Biochemist: How does a binder cover a greasy surface while accommodating the charges at its edges? That is the problem posed by this bacterial polymerase beta nucleotidyltransferase domain-containing protein.

The target sequence is: MKFDKAVLFGSYVAGRPEEYSDIDIGLFMDRLDDNVDYLKLMSSLYHVAMEIDVLIEPHLFIREEDKSGFGEEIEKKGVVIEENR

The starting minibinder, 67 residues long, is: SRRRRELKAKLKAAAAELREAAEEFVESGGPESPEADERLVRAAMRFLELLLEVVLEEMEEEEEEEQ

Structural biologist: The binder lays two helices across hydrophobic target residues such as Leu8, Ile23, Val48 and Ile81, and forms salt bridges with the target's Glu51 and Asp53. All structures and outcomes here are computed, not measured. Each mutant is compared with the template, the best binder so far.

Biochemist: Is the predicted effect of Ala22→Val, Met45→Leu and Met59→Ile on affinity positive, negative or null?

Structural biologist: Null. Val22 meets the target's Tyr12 and Ile23 as alanine does. Position 45 trades a faint contact with target Ile81 for a firmer one with Glu82, and position 59 stays marginal. The template is unchanged.

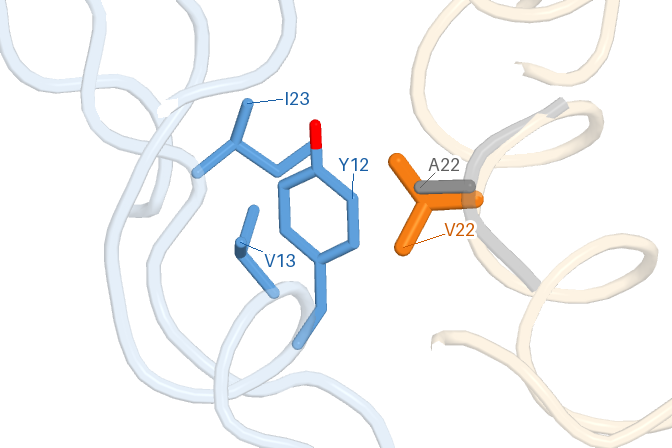
Ala22→Val beside target Tyr12, Val13 and Ile23, with the old side chain gray, the new one orange and target residues blue. The close-ups each come from a single predicted structure, whose polar contacts are dashed; the text counts only contacts that most of the models share.

Biochemist: Would you label Glu23→Phe a gain, a loss or neutral for predicted binding?

Structural biologist: Neutral. The ring only grazes the target's Tyr12, as the glutamate does, so it probably buries little extra surface.

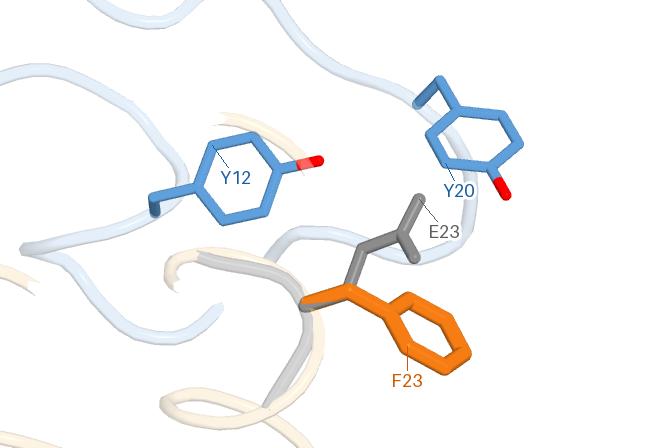
Glu23→Phe near target Tyr12 and Tyr20.

Biochemist: True or false: a mutant with Leu18→Ile, Glu23→Lys and Met45→Ala is expected to outperform the template.

Structural biologist: False, they tie. Ile18 keeps the target's Ile23 but loses Ile56, Lys23 reaches target Glu19, and Ala45 remains at the fringe of target Ile81. Other contacts come and go, perhaps cancelling out.

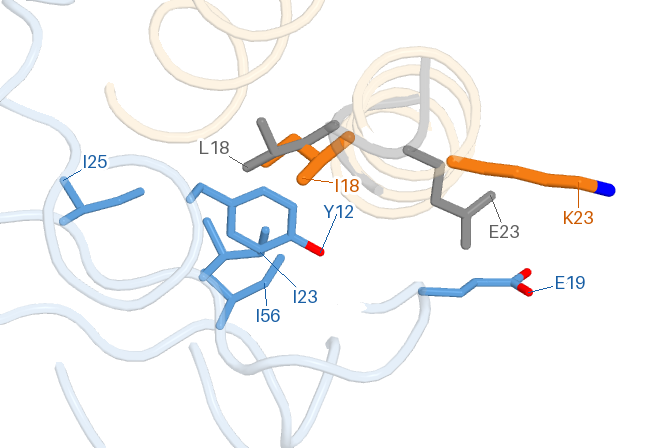
Leu18→Ile and Glu23→Lys with target Tyr12, Glu19, Ile23, Ile25 and Ile56.

Biochemist: What effect do Leu11→Ala, Phe25→Tyr and Asp37→His have on modelled affinity?

Structural biologist: A positive one, and this mutant becomes the template. Ala11 still touches the target's Ile52, while Tyr25 and His37 turn glancing contacts with target Val13 and Val79, respectively, into closer packing. Binder Ala15 also meets target Asp53, and binder Glu66 pairs with target Lys40. Histidine may suit a valine neighbor better than a carboxylate does, but no single substitution can take the credit.

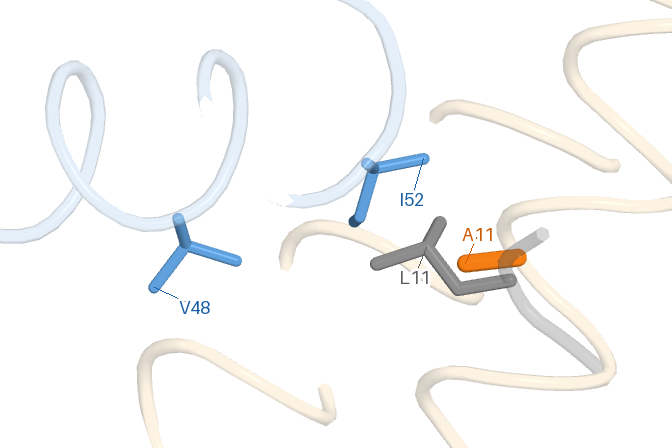
Leu11→Ala beside target Val48 and Ile52.

Biochemist: Gain, loss or neutral for Ala15→Leu, Ala44→Leu and Met45→Glu?

Structural biologist: A predicted loss. Leu15 adds the target's Ile23, Leu44 keeps target Leu8 and Ile81, and Glu45 places a charge against that same Ile81. Among other shifts, binder His37 loses target Val79. Crowding or the poorly matched charge could be responsible.

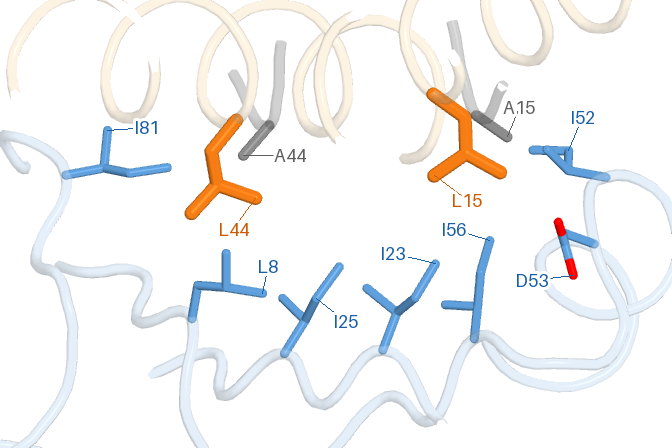
Ala15→Leu and Ala44→Leu among target residues including Leu8, Ile23, Asp53 and Ile81.

Biochemist: True or false: Leu51→Asp beats the template in predicted binding.

Structural biologist: False, they come out about level. Leucine lies against the target's Leu45, Val48 and Ala49, whereas aspartate touches Ile52 instead. Giving up that hydrophobic packing looks costly, and the contacts don't explain why it is tolerated.

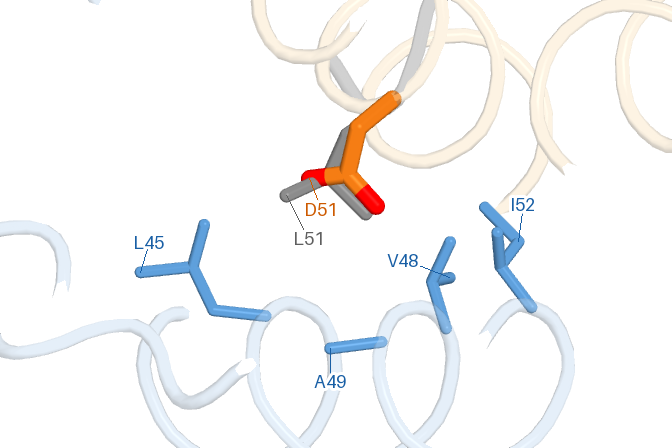
Leu51→Asp with target Leu45, Val48, Ala49 and Ile52.

Biochemist: Does Glu62→Ala move computed affinity up, down or neither?

Structural biologist: Neither. The glutamate only brushes the target's Lys40, and alanine has no steady partner, so there seems to be little to lose.

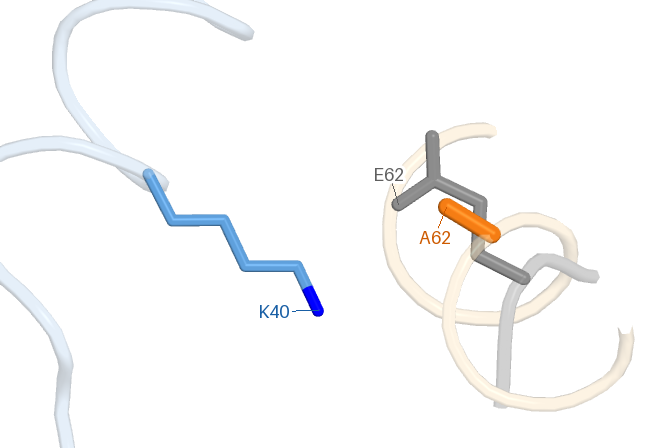
Glu62→Ala near target Lys40.

Biochemist: How would you label Lys12→Leu with Leu51→Trp?

Structural biologist: Neutral for predicted binding, so neither is kept. Leu12 rests on the target's Ile52 as lysine does. Trp51 retains leucine's partners, adds target Leu27 and Pro58, and hydrogen-bonds to the backbone of target Leu45. However, binder Leu48 exchanges target Leu27 for Glu82, so the large ring may partly take over a contact that already exists.

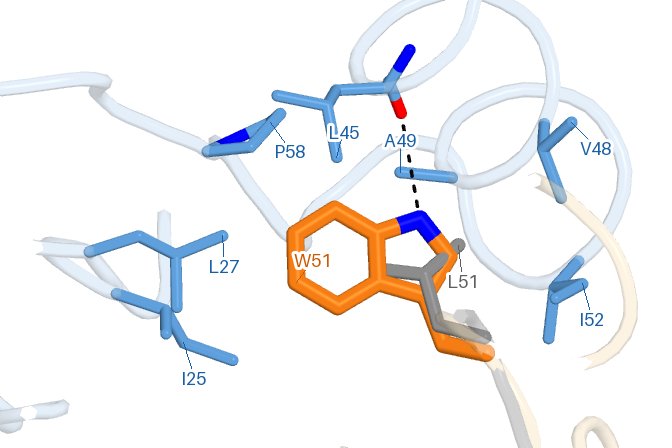
Leu51→Trp among target residues including Leu27, Leu45, Val48, Ala49 and Pro58.

Biochemist: True or false: Ala44→Gln is predicted to bind better than the template.

Structural biologist: False, it does far worse. Alanine's methyl group nestles against the target's Leu8 and Ile81. The mutant cannot be placed reliably on the target, so its contacts are unknown, but a longer, polar side chain probably fits that spot badly.

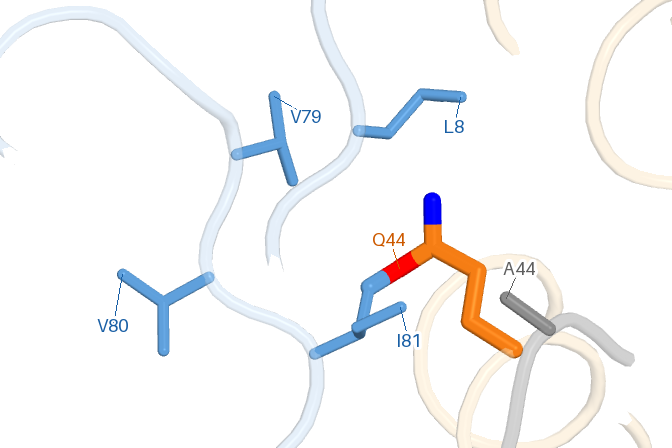
Ala44→Gln with target Leu8, Val79, Val80 and Ile81.

Biochemist: Is the modelled effect of Glu58→Phe with Met59→Ile positive, negative or null?

Structural biologist: Positive, and both enter the template. Glutamate hardly reaches the target's His47 and Val48, while phenylalanine covers both, along with Ser44. Ile59 keeps target Ser44 but gives up Leu41, and binder Val55 loses that serine. The ring lying along the target helix is a plausible cause, though the two substitutions are not separated here.

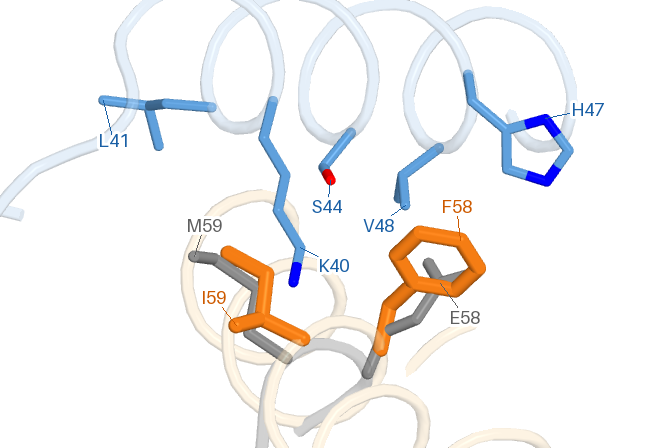
Glu58→Phe and Met59→Ile with target Lys40, Leu41, Ser44, His47 and Val48.

Biochemist: Is Leu51→Tyr a gain, a loss or neutral?

Structural biologist: A predicted gain, and it is carried forward. Tyrosine preserves contact with the target's Leu45, Val48 and Ala49 and adds a hydrogen bond to the Leu45 backbone, although a few contacts elsewhere lapse. Tryptophan also bonds to that backbone without a gain, albeit in an earlier template and alongside another substitution. Tyrosine's particular size and geometry may therefore matter as well.

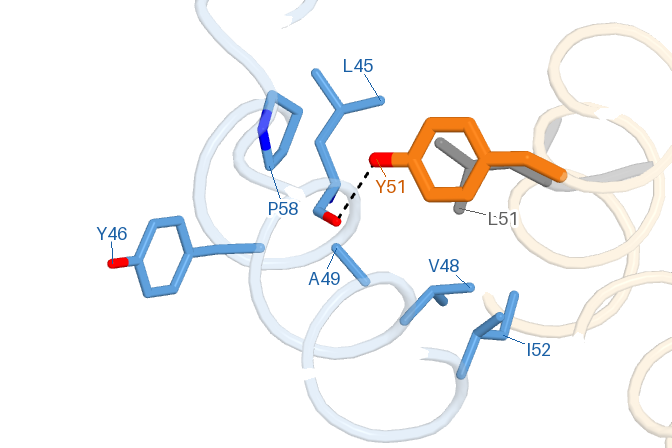
Leu51→Tyr among target residues including Leu45, Val48 and Ala49.

Biochemist: True or false: Lys12→Arg with Phe58→Glu improves expected binding.

Structural biologist: False, it underperforms. Arg12 keeps the target's Ile52 and hydrogen-bonds to the backbone of Glu51. Glu58 hydrogen-bonds to target His47 and still touches Val48, but it sits near the negative charge of target Glu51. The new bonds apparently fail to offset that repulsion and the missing ring.

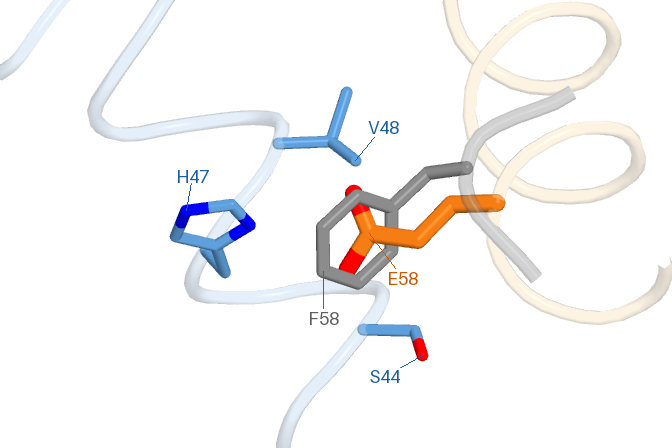
Phe58→Glu beside target Ser44, His47 and Val48.

Biochemist: What is the effect of Leu18→Ile alone on predicted affinity?

Structural biologist: Negative. Both isomers touch the target's Ile23, but contacts shift elsewhere, with binder Leu48 moving from target Leu27 to Ile81. That offers no clear explanation. The same substitution is part of an earlier tie, so its cost may depend on the surrounding sequence.

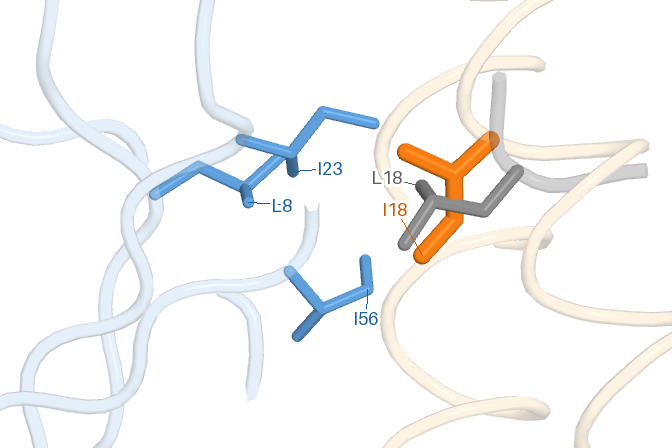
Leu18→Ile with target Leu8, Ile23 and Ile56.

Biochemist: Which label fits Ala11→Ser with Tyr25→Arg?

Structural biologist: A loss in computed binding. Ser11 stays against the target's Ile52. Tyr25 has only light contacts in this template, and arginine replaces them with hydrogen bonds to the backbone of target Tyr12 and Val13. Both substitutions bring more polarity near hydrophobic side chains, and shedding water there may cost more than the bonds return.

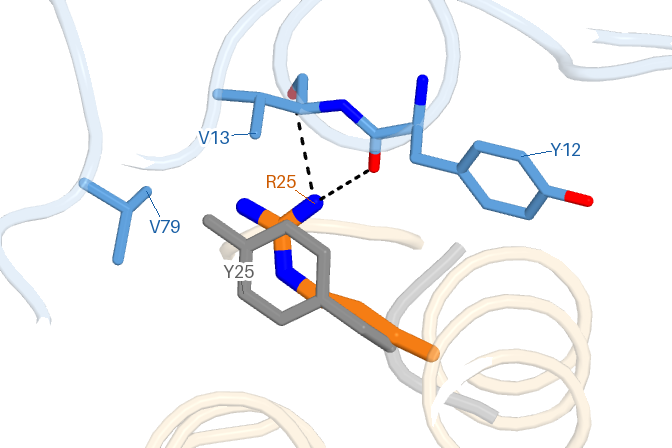
Tyr25→Arg near target Tyr12, Val13 and Val79.

Biochemist: True or false: the Ala44→Arg mutant is predicted to outperform the template.

Structural biologist: False, it falls far behind. Arginine keeps the target's Leu8 but leaves Ile81 for Val13 and Val79, and hydrogen-bonds to the backbone of target Tyr12. The whole binder shifts, and its Val26, His37 and Leu40 lose target Tyr12, Val79 and Leu8, respectively. Together with the glutamine and leucine mutants, this suggests there is room for only a small side chain.

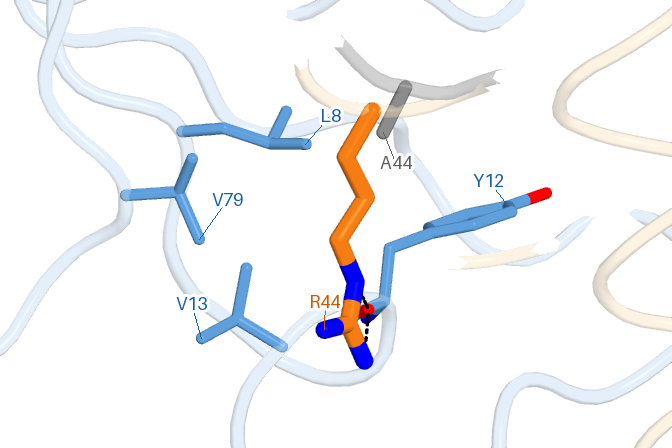
Ala44→Arg with target Leu8, Tyr12, Val13 and Val79, the old binder overlaid on the new pose.

Biochemist: Positive, negative or null for Arg19→Tyr, Leu40→Met and Val55→Gly?

Structural biologist: Negative, by prediction. Tyr19 hydrogen-bonds to the target's Tyr12 and the Ser21 backbone but forfeits the salt bridge to Asp53. Met40 keeps target Leu8, while Gly55 largely abandons valine's hold on target Leu45 and Val48. Glycine also tends to destabilize helices, so several causes are possible.

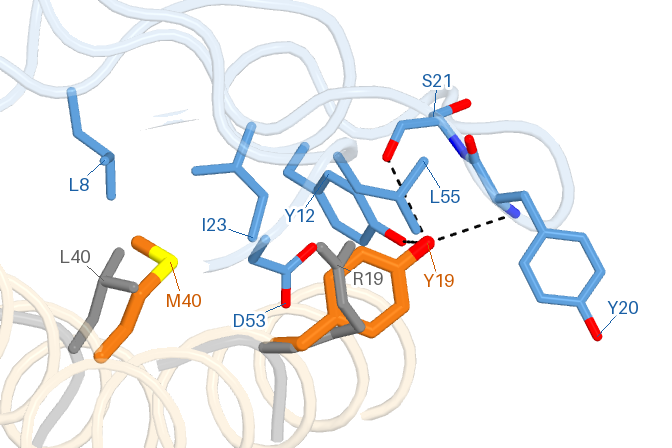
Arg19→Tyr and Leu40→Met among target residues including Leu8, Tyr12, Ser21 and Asp53.

Biochemist: Which design comes out best overall?

Structural biologist: The one carrying Leu11→Ala, Phe25→Tyr, Asp37→His, Leu51→Tyr, Glu58→Phe and Met59→Ile. It is predicted to bind far better than the starting design, and its interface is modelled with confidence.

Its sequence is: SRRRRELKAKAKAAAAELREAAEEYVESGGPESPEAHERLVRAAMRFLELYLEVVLEFIEEEEEEEQ

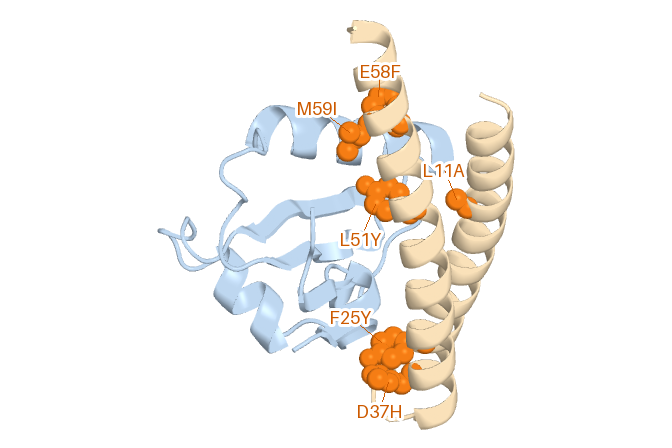
The final complex, with the target pale blue, the binder pale orange and side chains that differ from the start as orange spheres.

Biochemist: So what does this target want from a binder?

Structural biologist: The predictions favor a closely fitted hydrophobic core. In the binder, Leu18 meets target Ile23, Leu40 meets Leu8, Phe47 meets Ile25 and Ile56, Leu48 meets Leu27, and Val55 meets Leu45 and Val48. The clearest preference is for a small residue, alanine, at binder position 44.

Along the target helix from Ser44 to Ala49, they favor aromatic binder residues: Tyr51, which combines packing with a backbone hydrogen bond, and Phe58, accompanied by Ile59. Binder Ala11, Tyr25 and His37 are favored as a group. At the edges, the binder's Lys8, Arg19 and Glu66 pair with the target's Glu51, Asp53 and Lys40, though none of those salt bridges is tested alone.

Above all, the predictions disfavor long side chains at binder position 44, and they also count against isoleucine at 18 in the final sequence. Mutants with several substitutions further caution against glycine at 55 and a return to glutamate at 58. Extra hydrogen bonds alone are a poor guide, since several mutants gain them and are still predicted to bind less well.